# Design review: a minibinder for an Acidobacteriota DUF2958 protein

The target is a DUF2958 domain-containing protein from Acidobacteriota.

Target sequence: MPVRDIFPNGVRQSLPPLHSQEGLSDPIVHLKFFTRDADWSWYVTEGSPKGDDFVFFGFVVGLEEEWGHFSLSELTEARGPSGFPIERDLHFKPDRFSRVMAEHRLNAQLEE

Starting binder sequence: MSKKELLKAKVREVMREYREEMAEAETEDMDAVFEKYLRRLKALGLSPKQVERYKAKMQFPKFLVRMKARRRREAR

Computed backbone of the complex, before any changes:
Amino acid sequence: MPVRDIFPNGVRQSLPPLHSQEGLSDPIVHLKFFTRDADWSWYVTEGSPKGDDFVFFGFVVGLEEEWGHFSLSELTEARGPSGFPIERDLHFKPDRFSRVMAEHRLNAQLEE
Amino acid sequence: MSKKELLKAKVREVMREYREEMAEAETEDMDAVFEKYLRRLKALGLSPKQVERYKAKMQFPKFLVRMKARRRREAR
């Protein structure tokens, strides 16, 4: 199956620039990237172009949970243990970080 | 702190240590690092389902991005 563009121009135009939500205690999460085969999620609040690349800021749930920066090139290059690429959640609706994380943690508890 | 919260804290510590050691590991040592930390994870008393979930997370360890989190919303 061909690799699809996980960050098309329309989606890029909807994302606020880096630092635009810096002062907010409960920012809007605009995008979610995820792995099909490794249980990693990226909850993106902001992003900006950097050279020929694009840098995101968001909350990453993987081995640990942490806020951080990551690039589009890093996301598009990465592959999970079964060879699946990182994907964008096409059903994700922008929402406040607090609500997004409440849903994330509820889903994690149901899988325990 | 509840027993469940204490267990989660222990898992986070194991995962943090795994991430740190794997980030410095040579390719030839990565399998040994993986097995070492998988044994430590299993020793914490997680359910088999939880072990498989964390094992899947651990199999994505060669994330080449060095993310330096500056917590701009540091709580408290």

All structures and binding effects here are computed, and it would take experiments to confirm them.

## 1. Positions 57 and 60

The first candidate changes K to G at position 57 and F to H at position 60, both in binder helix 3. K57 forms a salt bridge with target D39 and hydrogen bonds with D39, W40 and G62, while F60 lies in a target patch that includes A38, W40, W42 and I86.

With these substitutions, the complex is predicted to form far less readily, so the starting design remains the current lead. No reliable binding pose emerges. Losing the lysine's charge or making position 60 more polar could each be responsible.

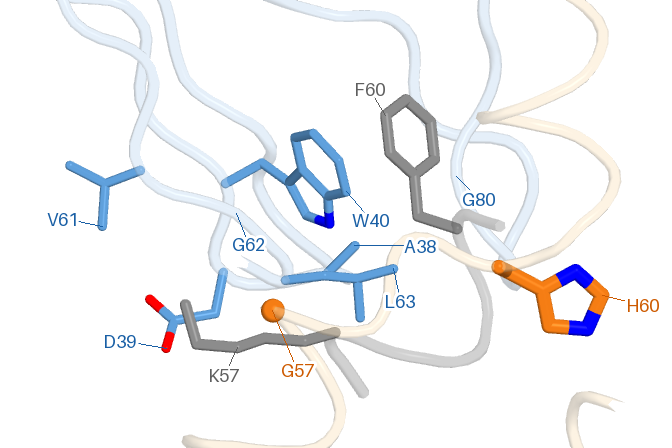
K to G at position 57 and F to H at position 60, laid onto the earlier pose near target A38, D39 and W40, with old side chains gray, new ones orange and target residues blue. Throughout, dashed lines are the polar contacts of just the one model drawn; the discussion ignores those that don't recur across predictions.

## 2. Position 59

This candidate changes Q to L at position 59 in helix 3, where the glutamine rests against target P81.

The substitution seems not to matter for predicted binding, and it is not kept. Leucine also meets P81, and binder M58 gains contact with target L63. The proline ring probably needs only a nearby hydrocarbon surface, which either side chain provides.

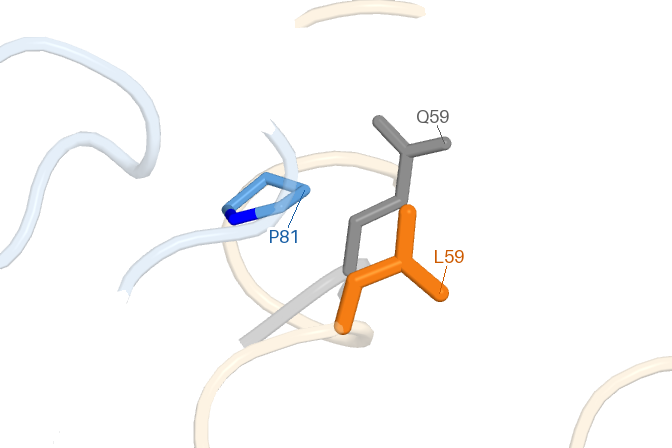
Q to L at position 59, beside target P81.

## 3. Position 57

The substitution is K to A at position 57, removing the charged group that pairs with target D39 and reaches the backbone of D39 and G62.

Taken alone, this variant is expected to bind less tightly than the current lead, and it is dropped. Its placement on the target is uncertain. Because alanine suits a helix well, the lost polar interactions are a likelier cause than damage to the fold.

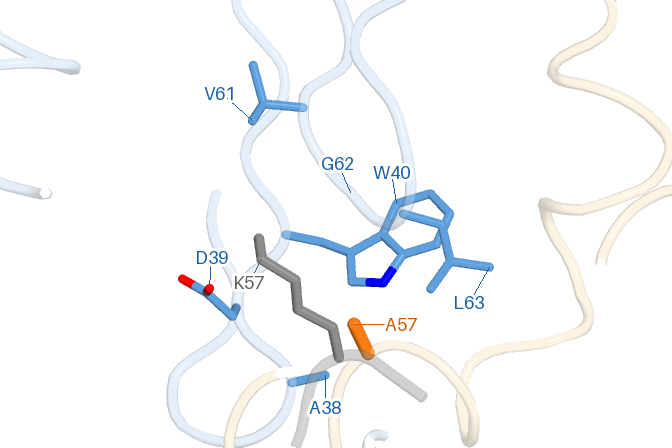
K to A at position 57, near target D39, W40 and G62.

## 4. Position 60

This candidate changes F to M at position 60. The phenyl ring contacts target T35, A38, W40, W42, I86 and the loop from A78 to G80.

Predicted binding is greatly improved, and the candidate becomes the current lead. Methionine keeps only T35, A38 and W40, while binder F63 gains target E77 and binder V65 gains target L63. A flexible nonpolar chain may let the helix settle better than a rigid ring does, even though it touches less of the patch.

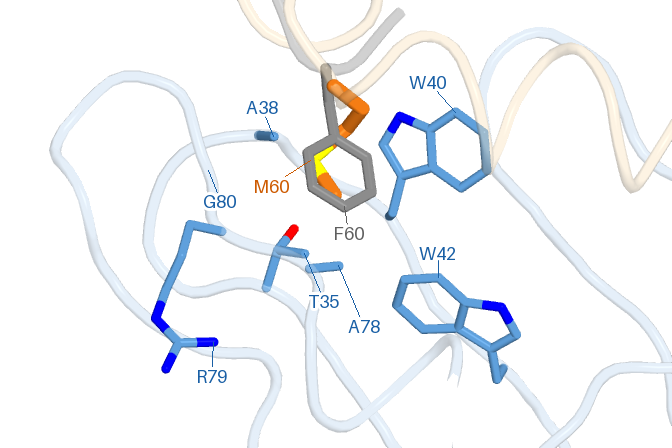
F to M at position 60, among target T35, A38, W40 and W42.

## 5. Position 19

In helix 1, the substitution is R to Y at position 19. The arginine lies against target L63 and forms salt bridges with E64 and E66.

If the binder takes this change, its complex is expected to form far less readily, so R19 stays. Tyrosine keeps the L63 contact but cannot replace the salt bridges. The binder shifts, separating its P61 from target A78 and its V65 from L63. A positive charge here probably helps hold the whole binder in register.

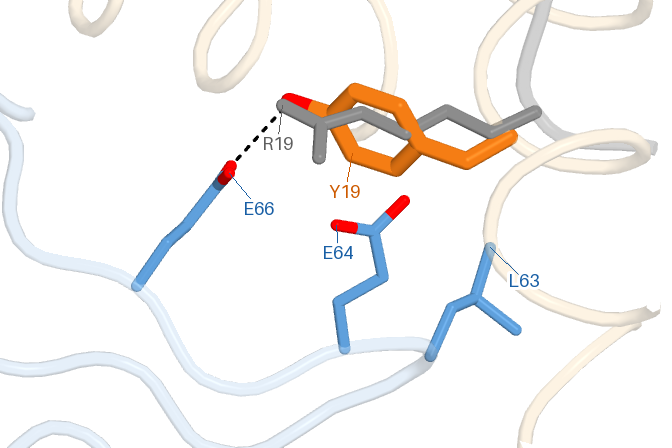
R to Y at position 19, near target L63, E64 and E66.

## 6. Positions 58 and 72

Two helix 3 substitutions come together: M to H at position 58 and R to K at position 72. M58 only grazes target L63, and R72 only grazes target W67.

The pair seems to hurt modelled binding badly and is set aside. The complex has no dependable arrangement. Such faint original contacts do not explain so large a loss, and the two effects cannot be separated.

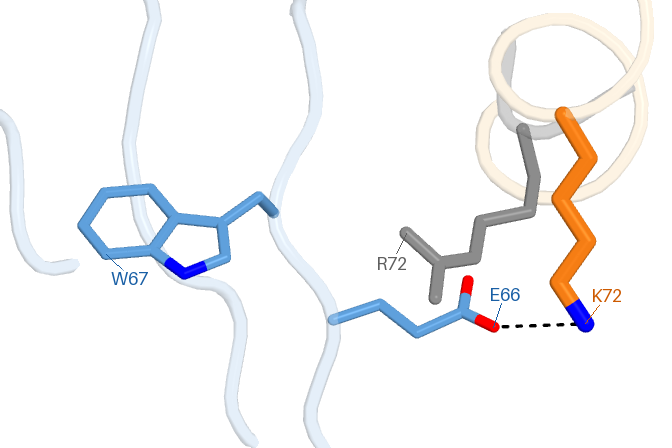
R to K at position 72, near target E66 and W67.

## 7. Position 58

Here the only substitution is M to Q at position 58, placing a polar side chain of similar length where methionine brushes target L63.

On its own, this variant is predicted to bind far less tightly than the current lead, and it is discarded. No pose can be trusted. M58 seems to matter more than its target contact suggests, perhaps by supporting the binder's own helix packing.

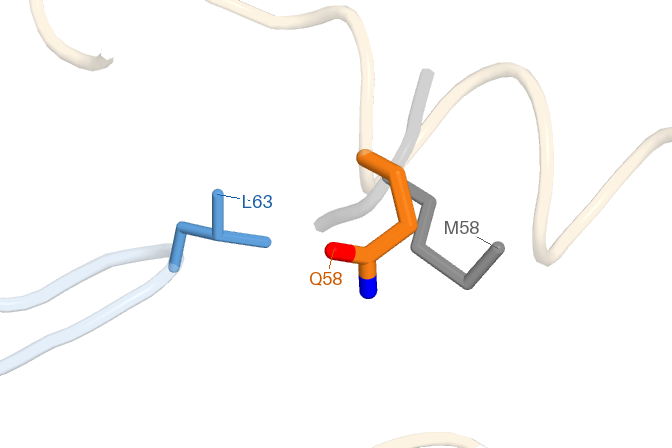
M to Q at position 58, beside target L63.

## 8. Positions 58 and 71

This candidate combines M to W at position 58 with R to L at position 71, further along helix 3. M58 sits at the edge of target L63, and R71 leans on target H69.

The computed verdict is much weaker binding, and the current lead stands. The binder finds no well-defined position. Tryptophan may be too bulky for the methionine's space, although removing a positive charge near an acidic target surface could also contribute.

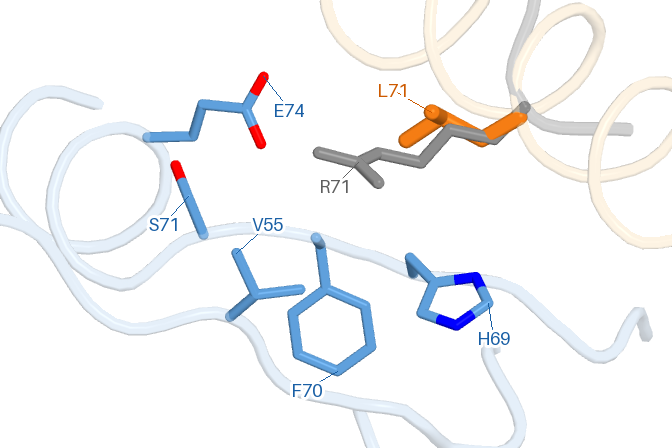
R to L at position 71, near target H69, F70 and E74.

## 9. Positions 58 and 68

The substitutions are M to I at position 58 and K to W at position 68, both in helix 3. M58 lightly touches target L63, while K68 has no consistent target partner.

With both in place, the complex is predicted to form less readily, and neither is kept. I58 rests on L63, and W68 reaches target W40, V60 and F70. However, binder K57 stops packing against W40, and binder F63 loses target E74. The added bulk may win its contacts at the expense of more useful ones.

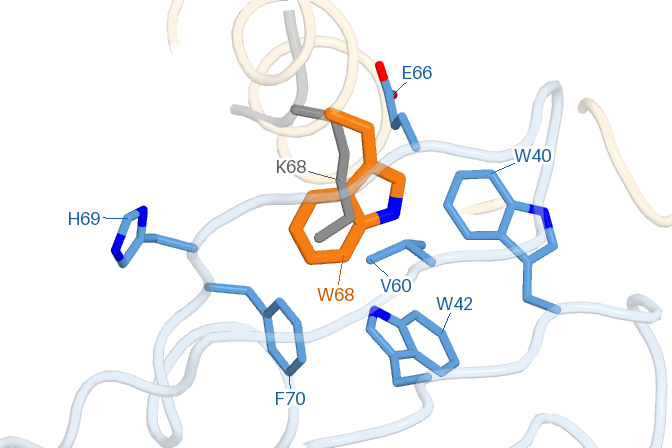
K to W at position 68, near target W40, V60 and F70.

## 10. Positions 19 and 64

This candidate changes R to K at position 19 and L to M at position 64. R19 touches target L63 and pairs with E64 and E66, while binder L64, in helix 3, contacts target A78.

The combination seems to help predicted binding and becomes the current lead. K19 preserves the L63 contact and both salt bridges, consistent with charge being what matters there. M64 meets target W40 instead of A78. Sulfur against an aromatic ring can be favorable, but neither substitution can be credited alone.

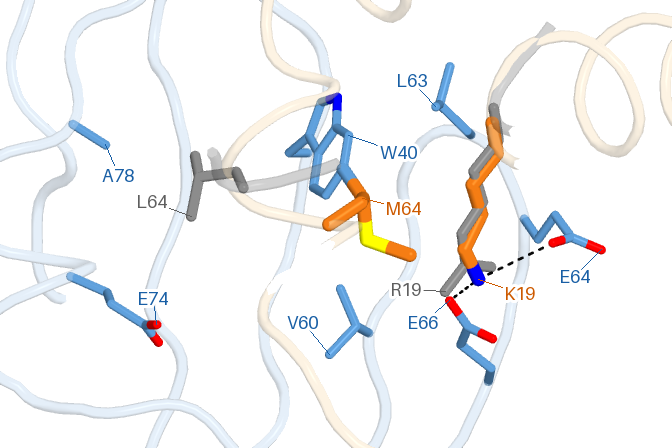
R to K at position 19 and L to M at position 64, with target W40, L63, E64, E66 and A78.

## 11. Positions 57 and 64

Next come K to R at position 57 and M to L at position 64, the latter restoring the starting residue. K57 interacts with target D39, W40 and G62, and M64 lies against W40.

Together, these are expected to bind more tightly than the current lead, and both are carried forward. R57 keeps the D39 salt bridge and the W40 interactions, loses the hydrogen bonds to the D39 and G62 backbone, and adds a backbone-to-backbone bond with target A38. L64 spans target W40, W42 and A78, and binder A56 gains A38. The benefit may come from closer seating at A38, broader nonpolar coverage, or both.

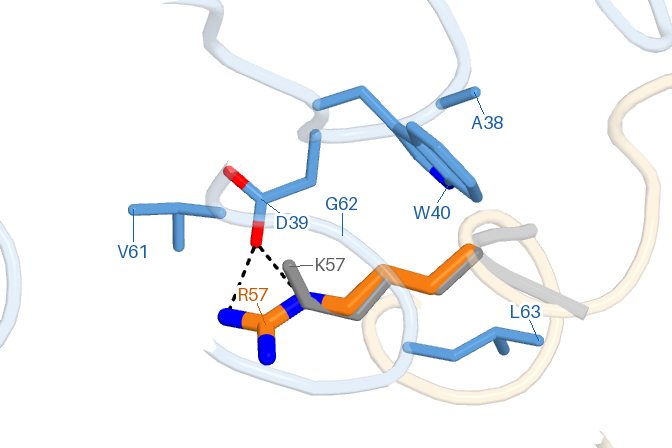
K to R at position 57, near target A38, D39 and W40.

## 12. Positions 18 and 63

This candidate changes Y to D at position 18 in helix 1 and F to I at position 63 in helix 3. Y18 covers target L63, and F63 lies across target E74, E77 and A78.

Predicted binding is sharply weakened, and the pair is rejected. D18 makes no lasting contact, and I63 moves to target G80 and P81 as the binder shifts. Despite some new contacts, binder R53 loses its packing against target D39, and binder M60 leaves target I86. An aspartate near the target's acidic loop is a plausible liability, as is losing either aromatic ring.

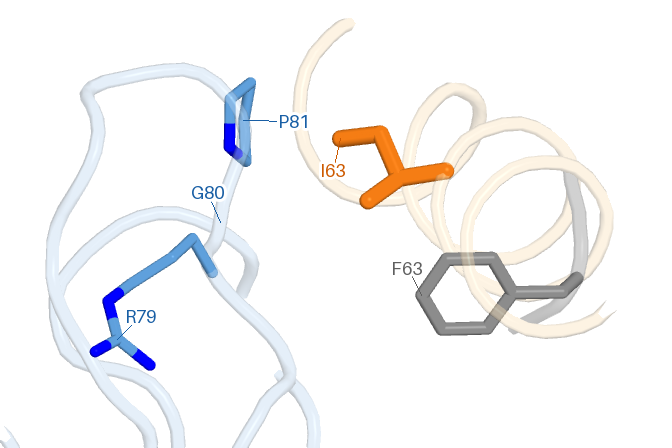
F to I at position 63, near target R79, G80 and P81, with the old binder laid onto the new pose.

## 13. Position 67

The substitution is M to I at position 67 in helix 3, where methionine contacts target F70.

After this change, the complex is predicted to form about as readily, and M67 stays. Isoleucine has no stable target contact, which suggests that touching F70 contributes little in this pose.

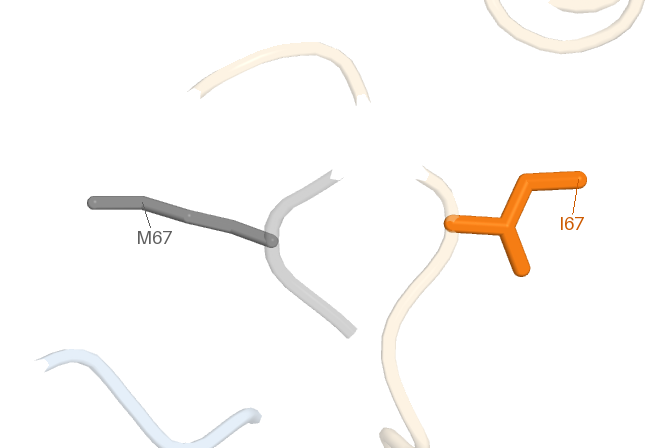
M to I at position 67, with the old binder laid onto the new pose and no target residue close enough to draw.

## 14. Position 61

This candidate changes P to G at position 61. The proline sits within helix 3 and touches target A78.

The substitution appears to help computed binding, making this the current lead. Glycine only skims target W40 and L63, but the binder repositions. Its M67 now contacts target E77, its R70 forms a salt bridge with E77, and its R71 hydrogen bonds to target S73. In exchange, R57 loses its backbone bond to target A38, and F63 leaves target E74 and E77. Removing proline's backbone constraint may let the end of the helix approach these acidic residues.

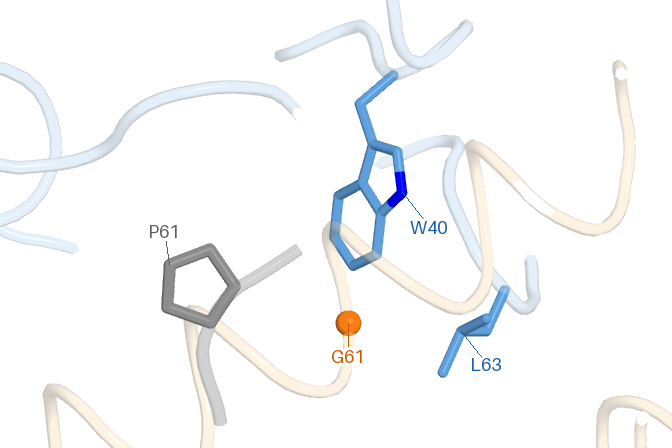
P to G at position 61, near target W40 and L63, with the old binder laid onto the new pose.

## 15. Positions 60 and 71

The substitutions are M to R at position 60 and R to K at position 71. M60 nestles among target T35, A38, W40, R79 and I86. R71 hydrogen bonds to target S73, touches E74 and pairs with E77.

This variant is predicted to bind far less tightly than the current lead and is not kept. No convincing pose is found. Arginine probably fits poorly in a largely nonpolar patch beside target R79, and lysine may not reproduce the hydrogen bonds of R71. Either could account for the loss.

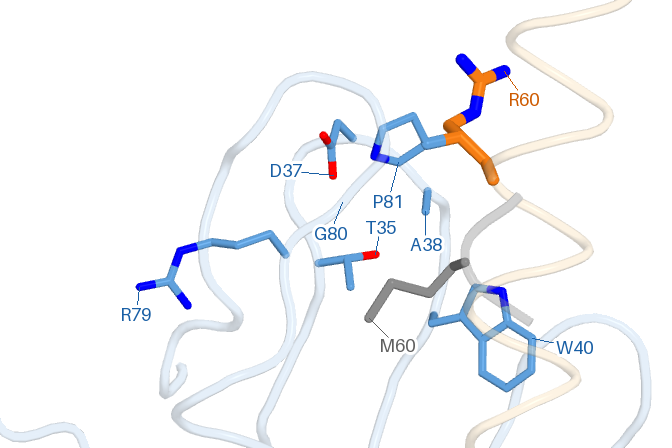
M to R at position 60, near target T35, A38, W40 and R79.

## 16. Positions 18 and 68

This candidate changes Y to F at position 18 and K to R at position 68. Y18 rests on target L63, while K68 scarcely reaches target E74.

Predicted binding is essentially unchanged, and the current lead stands. F18 keeps the L63 contact, suggesting that the hydroxyl is dispensable. R68 adds a salt bridge with E74 and a hydrogen bond to the backbone of target H69. Losses elsewhere may offset these gains, since binder M60 leaves target T35 and I86, and binder K19 loses its packing against target E64.

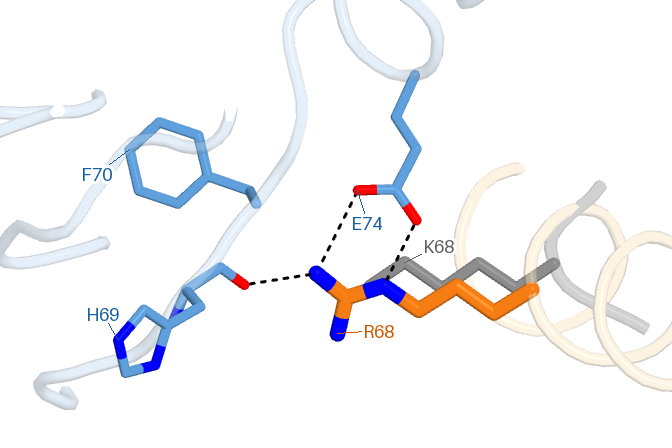
K to R at position 68, near target H69, F70 and E74.

## The best design and what the target favors

The best design is candidate 14, which has a confidently modelled interface and is predicted to bind far better than the start. It carries R to K at position 19, K to R at position 57, F to M at position 60 and P to G at position 61.

Final binder sequence: MSKKELLKAKVREVMREYKEEMAEAETEDMDAVFEKYLRRLKALGLSPKQVERYKARMQMGKFLVRMKARRRREAR

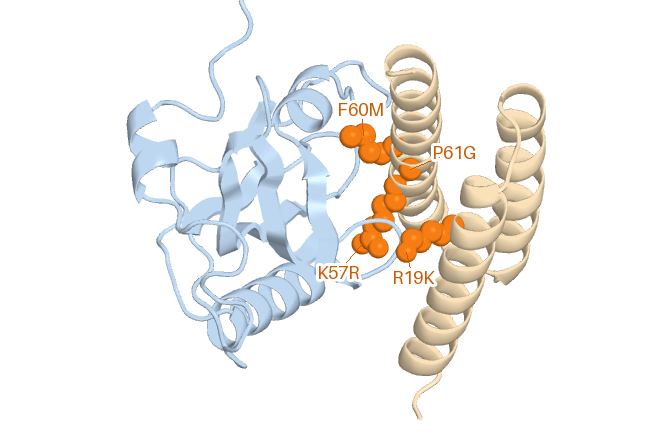
The whole final complex, with the target pale blue, the binder pale orange and side chains that differ from the start shown as orange spheres.

The predictions favor a nonpolar center on target W40, flanked by positive charges. At the center, binder position 60 does better with flexible methionine than with phenylalanine, and L64 adds further contact with W40. Around it, the favored designs have lysine or arginine at position 57 for target D39 and at position 19 for target E64 and E66. Binder R53 also pairs with D39, R70 and R71 meet target E77, and M15 and an aromatic ring at position 18 cover target L63.

Residues with little direct contact also count: the predictions prefer glycine to proline at position 61, and every candidate that replaces M58 fares worse. They argue against removing the charge at position 19 or 57. Less certainly, because the evidence comes from paired substitutions, they also disfavor a polar or charged residue at position 60, an acid at position 18, and losing F63 or R71.